# Nanobody mutants against an Enterococcaceae DUF2922 domain-containing protein

Target sequence: MAKKSTMTEVLHLVFSNSSNKETVLKIANPKADLTRDRIEEVMISIIESSIFYWIEDSTVAKEAYIRRVYVDELVSIS

Starting nanobody, numbered sequentially along the chain: QVQLVESGGGLVQAGDSLRLSCAASGRTRSLPEVGWFRQALGKEREFVAVINWNGDDTYYTDSVKGRFTISRDNAKNTVYLQMNSLKPEDTAVYYCARILLKFSRSVRRGRGVDYWGQGTQVTVSS

Folding the sequences together gives this model.
């Protein structure tokens, strides 16, 4: 059978506190038109909301990155 | 909502000292990182100093190193800028800024600031 290649993207939003402990929020299938400014705005909004228990007075947005995984399926056996 | 209130500005002579304060008013959650910026008449706002939550990591623009000291009192949710050996070129409106991005070159350019104070005028006569 013919094989297909797949690619998945996951946006990782990384926050840190004063003890340098990190929390990562993962967002699957991020929009292709995300800009640095929009990502920073989202991370700031998350901290401001205080909706997550891990958000402390010292919490800052540290980084954000997209992890891309390419999978070439060489054999498919149904 | 959150307001940052600067105080301590004024008219002083060259060589004098001033201490600026920046306090969050109302029920604010935090000041994780705080920066001081200044804007002289007819110029763009420029970075002065920044301090992290613990107070153990600070950074200063070159023109104020050795003269200015940033500090904080987390119990009072207040950040200070001690300005010694003031020069006429220090004349500006000084703004404090709440910063929610980890300190970086982008932060020195004003990114990651979610609230600016209204500013306090510092005037240094020769």
């Amino acid at each position: 059978m013919a094989k297909k290649s797949t690619m998945t993207e996951v946006l990782h939003l990384v926050f840190s506190n004063s003890s340098n402990k990190e929390t990562v929020l993962k967002i699957a299938n991020p929009k292709a038109d995300l800009t640095r400014d929009r990502i920073e705005e989202v991370m700031i909004s998350i901290i401001e909301s205080s909706i997550f228990y891990w958000i402390e007075d010292s919490t800052v947005a540290k980084e954000a990155y997209i992890r891309r995984v390419y999978v070439d399926e060489l054999v498919s056996i149904s | 909502q959150v307001q940052l209130v600067e105080s301590g500005g004024g008219l002083v002579q060259a060589g004098d000292s001033l201490r600026l304060s920046c306090a969050a008013s109302g029920r604010t959650r935090s000041l994780p990182e705080v920066g001081w910026f200044r804007q002289a008449l007819g110029k763009e706002r420029e970075f002065v100093a920044v301090i992290n939550w613990n107070g153990d990591d600070t950074y200063y623009t070159d023109s104020v190193k050795g003269r200015f000291t940033i500090s904080r009192d987390n119990a009072k949710n207040t950040v200070y800028l001690q300005m010694n050996s003031l020069k006429p070129e220090d004349t500006a409106v000084y703004y404090c800024a709440r910063i929610l991005l980890k300190f970086s070159r982008s932060v020195r350019r004003g990114r990651g600031v979610d609230y600016w104070g209204q500013g306090t005028q510092v005037t240094v006569s020769s």

Every structure here is computed, and every outcome is inferred from those models rather than measured.

## 1. Positions 29 and 30

The first mutant changes R to L at position 29 and S to N at position 30, both in CDR1, and expected affinity is about unchanged. R29 only grazes the target, and L29 makes no lasting contact. N30 still rests against target D57 but lacks the serine's hydrogen bond to its backbone. The starting design remains the parent sequence.

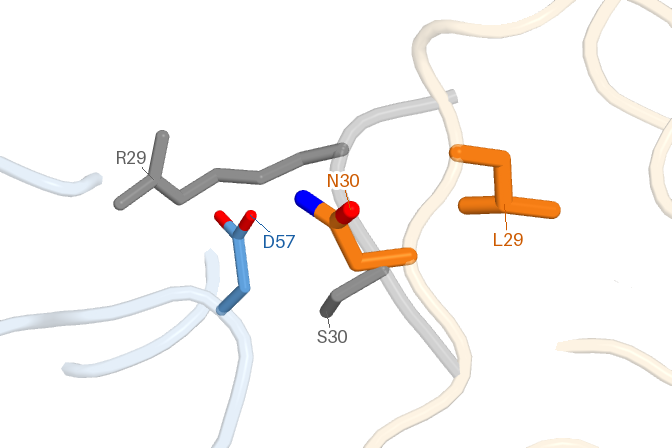
R to L at position 29 and S to N at position 30 near target D57, with old side chains gray, new ones orange and target residues blue. Here and below, any dashes link polar atoms that lie close in one sampled model; the text follows the consensus of the predictions, so the two can differ.

## 2. Position 33

Changing E to Q at position 33 in CDR1 is expected to enhance affinity. Both side chains lie against target V60, and a neutral amide plausibly suits that nonpolar neighbor better than a carboxylate. In CDR2, N54 moves its hydrogen bond from the backbone of target S18 to its side chain, while W53 leaves that serine. This mutant becomes the parent sequence.

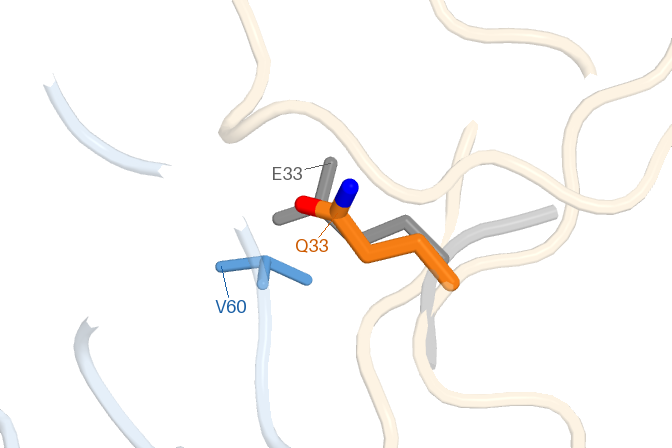
E to Q at position 33, with target V60.

## 3. Position 31

L to M at position 31 in CDR1 has little effect on expected affinity. Either residue only brushes target D57, so the swap probably has little to act on. It is not kept.

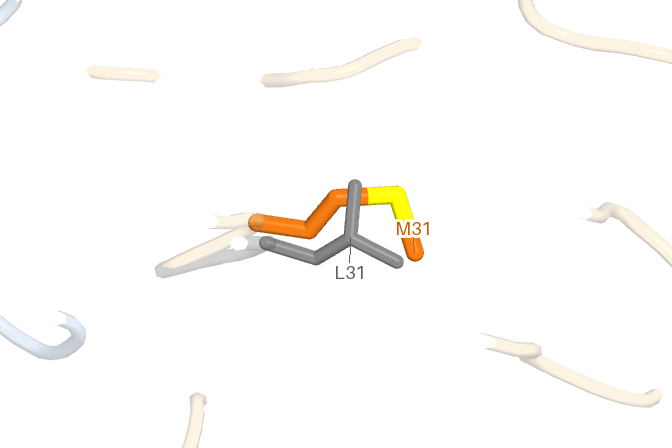
L to M at position 31, with no target residue close enough to draw.

## 4. Positions 100 and 112

In CDR3, L to Y at position 100 with G to E at position 112 is expected to reduce affinity. L100 sits against the target's helical I44 and I47 and hydrogen-bonds, backbone to backbone, with target A61. Y100 keeps all this and adds a hydrogen bond to target E48, while E112 loses the glycine's faint contact with I44. Extra negative charge near an acidic helix may be the cost, but the mutations cannot be separated. Both are dropped.

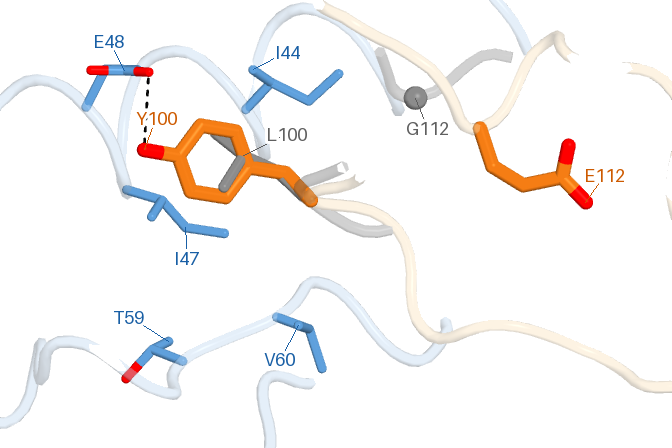
L to Y at position 100 and G to E at position 112, with target I44, I47, E48, T59 and V60.

## 5. Position 100

Reduced affinity is expected from L to R at position 100. The mutant has no reliable modelled pose, so its contacts are unknown. A charged group is probably a poor replacement for leucine against target I44 and I47. L100 stays.

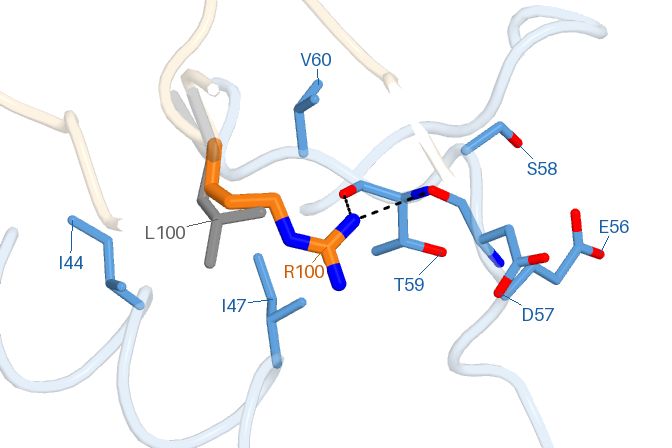
L to R at position 100, with target I44, I47 and E56 to V60.

## 6. Positions 32 and 53

P to H at position 32 in CDR1, together with W to Q at position 53 in CDR2, is expected to reduce affinity sharply. In the parent sequence, P32 touches target S58 and V60, and W53 covers target D57 and S58. The mutant cannot be placed with confidence, and either substitution could be responsible. Neither is kept.

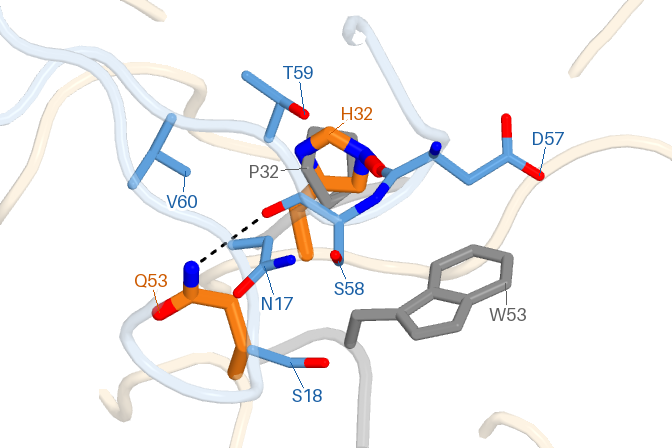
P to H at position 32 and W to Q at position 53, with target N17, S18 and D57 to V60.

## 7. Position 100

With L to D at position 100, a large drop in affinity is expected. No dependable pose emerges. Aspartate is short and charged, so it likely cannot cover target I44 and I47 and may be repelled by target E48. The parent sequence stands.

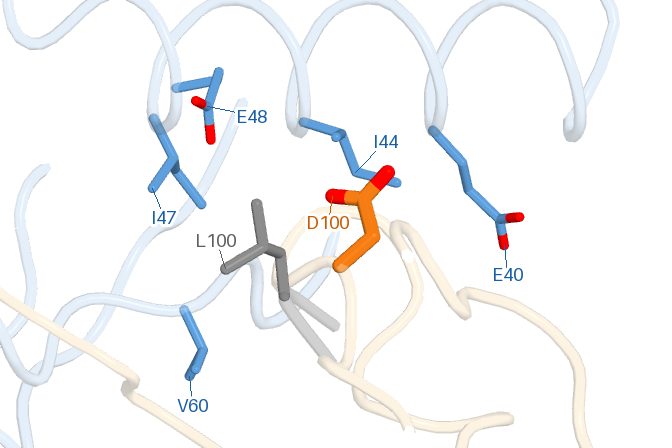
L to D at position 100, laid onto the earlier pose, with target E40, I44, I47, E48 and V60.

## 8. Position 52

N to I at position 52 in CDR2 is expected to reduce affinity. N52 skims target S18, whereas I52 has no persistent contact. Binder N54 also loses its hydrogen bond to S18, and binder S30 stops resting on target D57, suggesting that the asparagine helps position the loops. N52 is retained.

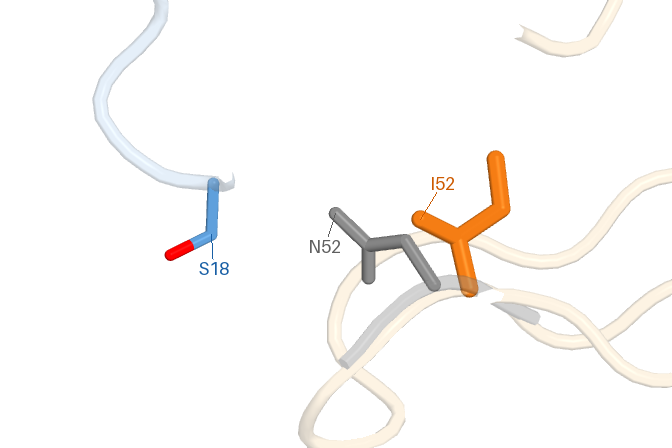
N to I at position 52, with target S18.

## 9. Positions 100 and 114

Two CDR3 mutations, L to F at position 100 and D to E at position 114, leave expected affinity roughly level. F100 preserves the contacts with target I44, I47 and A61 and reaches E48, consistent with a site that accepts nonpolar side chains. E114 touches target I44 and E48 but keeps a negative charge beside the latter. The pair is not carried forward.

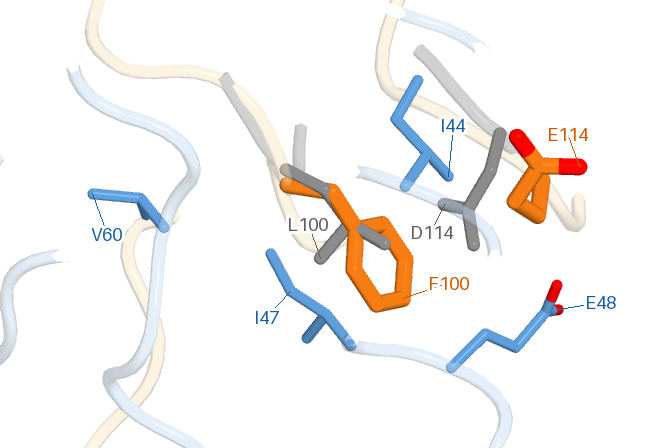
L to F at position 100 and D to E at position 114, with target I44, I47, E48 and V60.

## 10. Positions 29 and 53

Enhanced affinity is expected from R to G at position 29 with W to T at position 53. G29 gives up a marginal contact with target D57, and T53 lies against target S18 and S58 where tryptophan covered D57 and S58. The pose shifts: framework V2 meets D57, CDR3 R98 hydrogen-bonds to its backbone, and L100 reaches target E48. Smaller side chains may allow this reseating, though the credit belongs to the pair. Both enter the parent sequence.

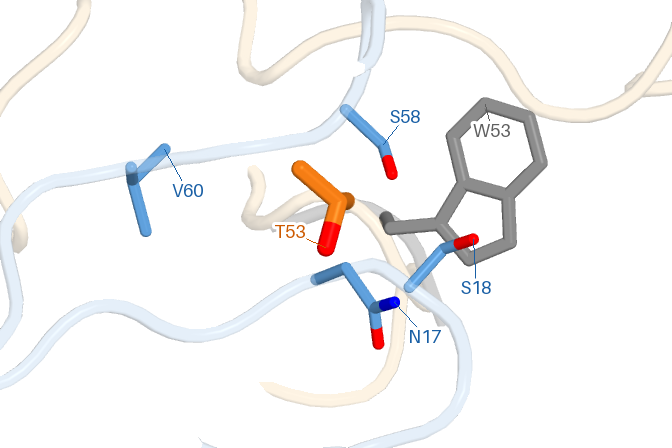
W to T at position 53, with the old binder laid onto the new pose and target N17, S18, S58 and V60.

## 11. Position 105

R to E at position 105 in CDR3 is expected to enhance affinity. R105 holds a positive charge close to target R36, while E105 makes no stable target contact. The gain therefore seems to come from removing repulsion. E105 is carried forward.

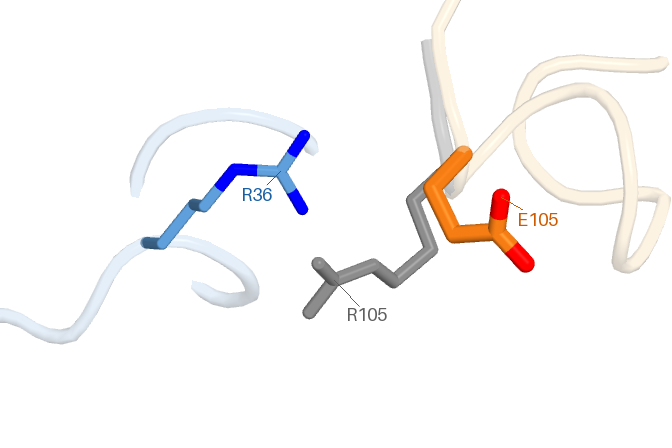
R to E at position 105, with target R36.

## 12. Position 33

Q to P at position 33 is expected to reduce affinity greatly. P33 still touches target V60, and binder N54 loses contact with target S18, but the contacts hardly explain so large an effect. Proline lacks a backbone NH and may distort the end of CDR1. Q33 stays.

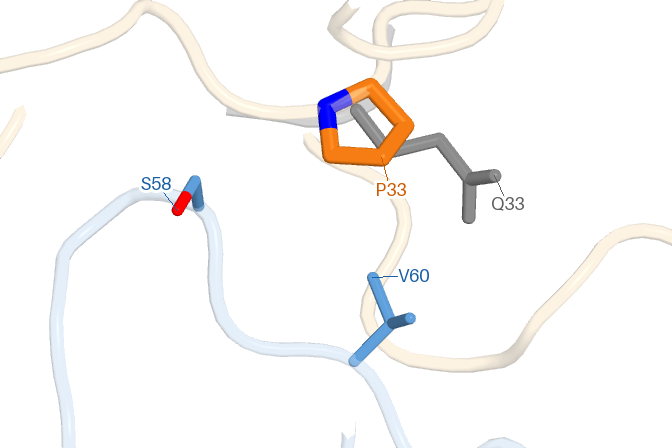
Q to P at position 33, with target S58 and V60.

## 13. Positions 30 and 98

For S to H at position 30 with R to L at position 98, expected affinity falls steeply. S30 hydrogen-bonds to target E56, and R98 to the backbone of target D57. H30 only grazes the target and L98 holds no contact. Binder R27 picks up a bond to D57, but this apparently does not compensate. The loss cannot be assigned to either mutation, and both are discarded.

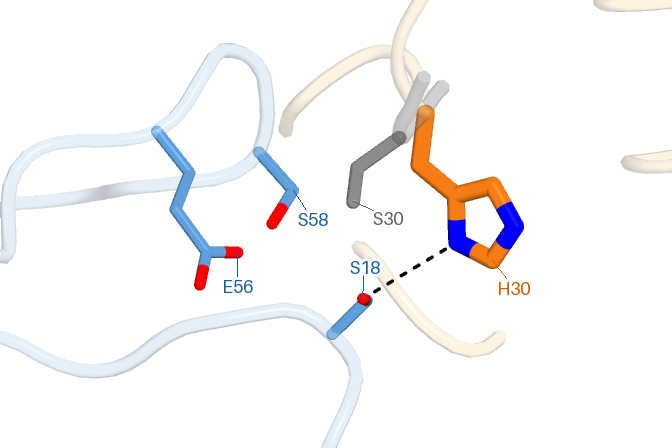
S to H at position 30, with target S18, E56 and S58.

## 14. Position 100

L to D at position 100, now in the updated parent sequence, is expected to reduce affinity severely. Leucine here contacts target I44, I47 and E48, and the aspartate mutant again has no trustworthy pose. Charge appears unsuitable at this site in either background. L100 remains.

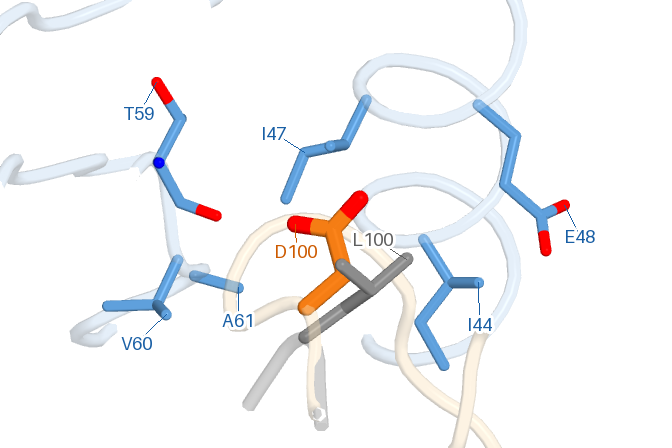
L to D at position 100, laid onto the earlier pose, with target I44, I47, E48, T59, V60 and A61.

## 15. Position 53

T to W at position 53 restores the starting residue and is expected to reduce affinity strongly. W53 keeps threonine's contacts with target S18 and S58 and adds D57, but binder V2 and R98 both let go of D57. The large ring seems to obstruct the newer arrangement, although this mutant alone establishes that only for the current background. T53 is kept.

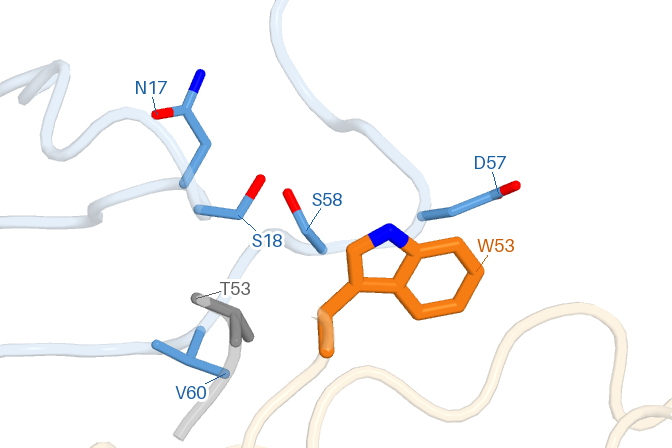
T to W at position 53, with target N17, S18, D57, S58 and V60.

## 16. Positions 102 and 114

In CDR3, K to E at position 102 with D to S at position 114 is expected to enhance affinity. E102 keeps the backbone bond to target A61 and the contact with K62, without lysine's matching charge. S114 likewise touches target E48 without aspartate's charge. Relieved repulsion is a likely explanation, though the share of each mutation is unknown. CDR1 also gains hydrogen bonds to target I55 and D57. This mutant becomes the parent sequence.

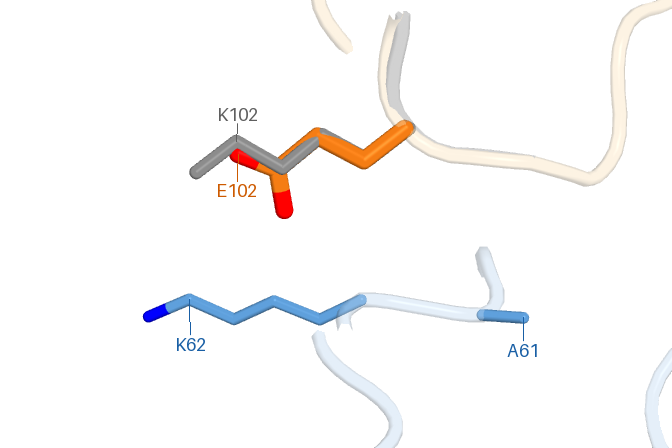
K to E at position 102, with target A61 and K62.

## 17. Positions 53 and 102

A large reduction in affinity is expected from T to R at position 53 with E to Y at position 102. T53 now nestles against target N17 and V60 and bonds to the S58 backbone. R53 leaves V60 and adds bonds to the backbone of target S16 and N17, while Y102 keeps A61 and K62 and adds V60. However, binder R27 and T28 lose contacts along target I55 to D57. Added bulk at either position may displace CDR1. Neither mutation is kept.

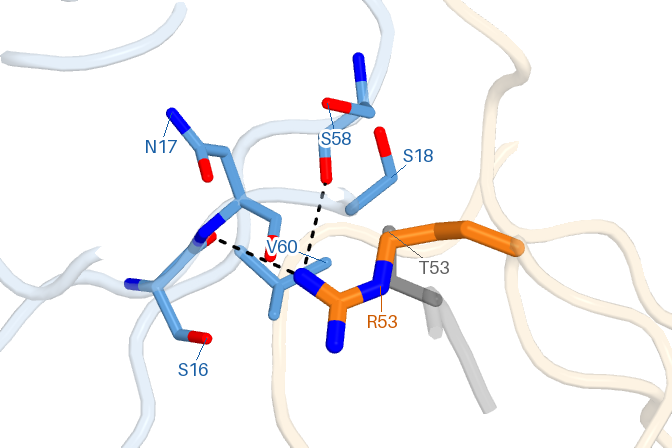
T to R at position 53, with target S16, N17, S18, S58 and V60.

## 18. Position 33

Q to R at position 33 is expected to reduce affinity. R33 still meets target V60, but binder T53 loses target N17, V60 and its bond to S58, touching S18 instead. The long, charged side chain may crowd the threonine. Q33 is retained.

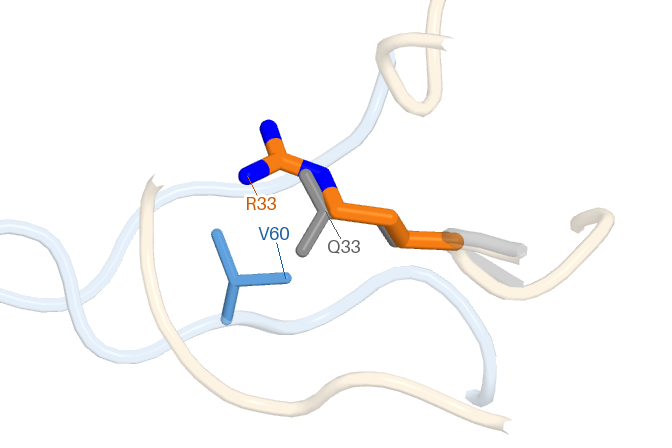
Q to R at position 33, with target V60.

## Final design and target preferences

The best design is mutant 16, carrying G29, Q33, T53, E102, E105 and S114. Its interface is modelled confidently, and its expected affinity is far above that of the starting nanobody.

Final sequence: QVQLVESGGGLVQAGDSLRLSCAASGRTGSLPQVGWFRQALGKEREFVAVINTNGDDTYYTDSVKGRFTISRDNAKNTVYLQMNSLKPEDTAVYYCARILLEFSESVRRGRGVSYWGQGTQVTVSS

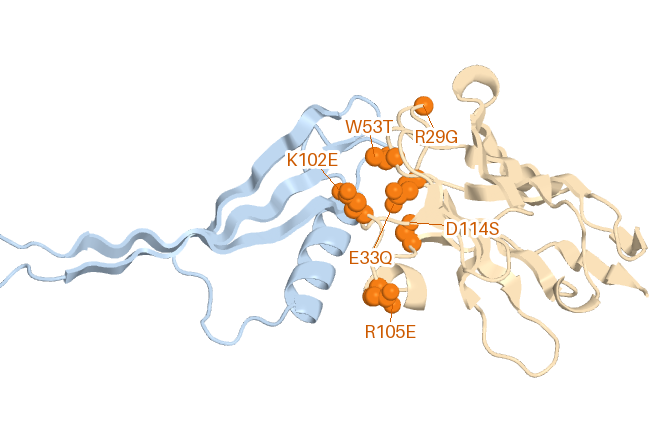
The final complex, with the target pale blue, the binder pale orange and side chains that differ from the start as orange spheres.

The predictions favor a nonpolar residue at binder position 100, against target I44 and I47. Leucine serves, and phenylalanine appears tolerated. The backbones of positions 100 and 102 pair with target A61, while binder L101 touches target E40 and I44, and binder R111 forms salt bridges with E40 and E41.

Along the target's I55 to S58 loop, the favored design supplies hydrogen bonds from binder positions 27 to 30 and R98. Beside target V60, the models prefer neutral glutamine at position 33 and a compact threonine at 53, with N52 retained and binder N54 bonding to target N20.

The predictions argue against charge at position 100, proline or charge at 33, and bulk at 53 in the later designs. They also favor removing like charges that face target R36, K62 and E48, with the clearest evidence at binder position 105.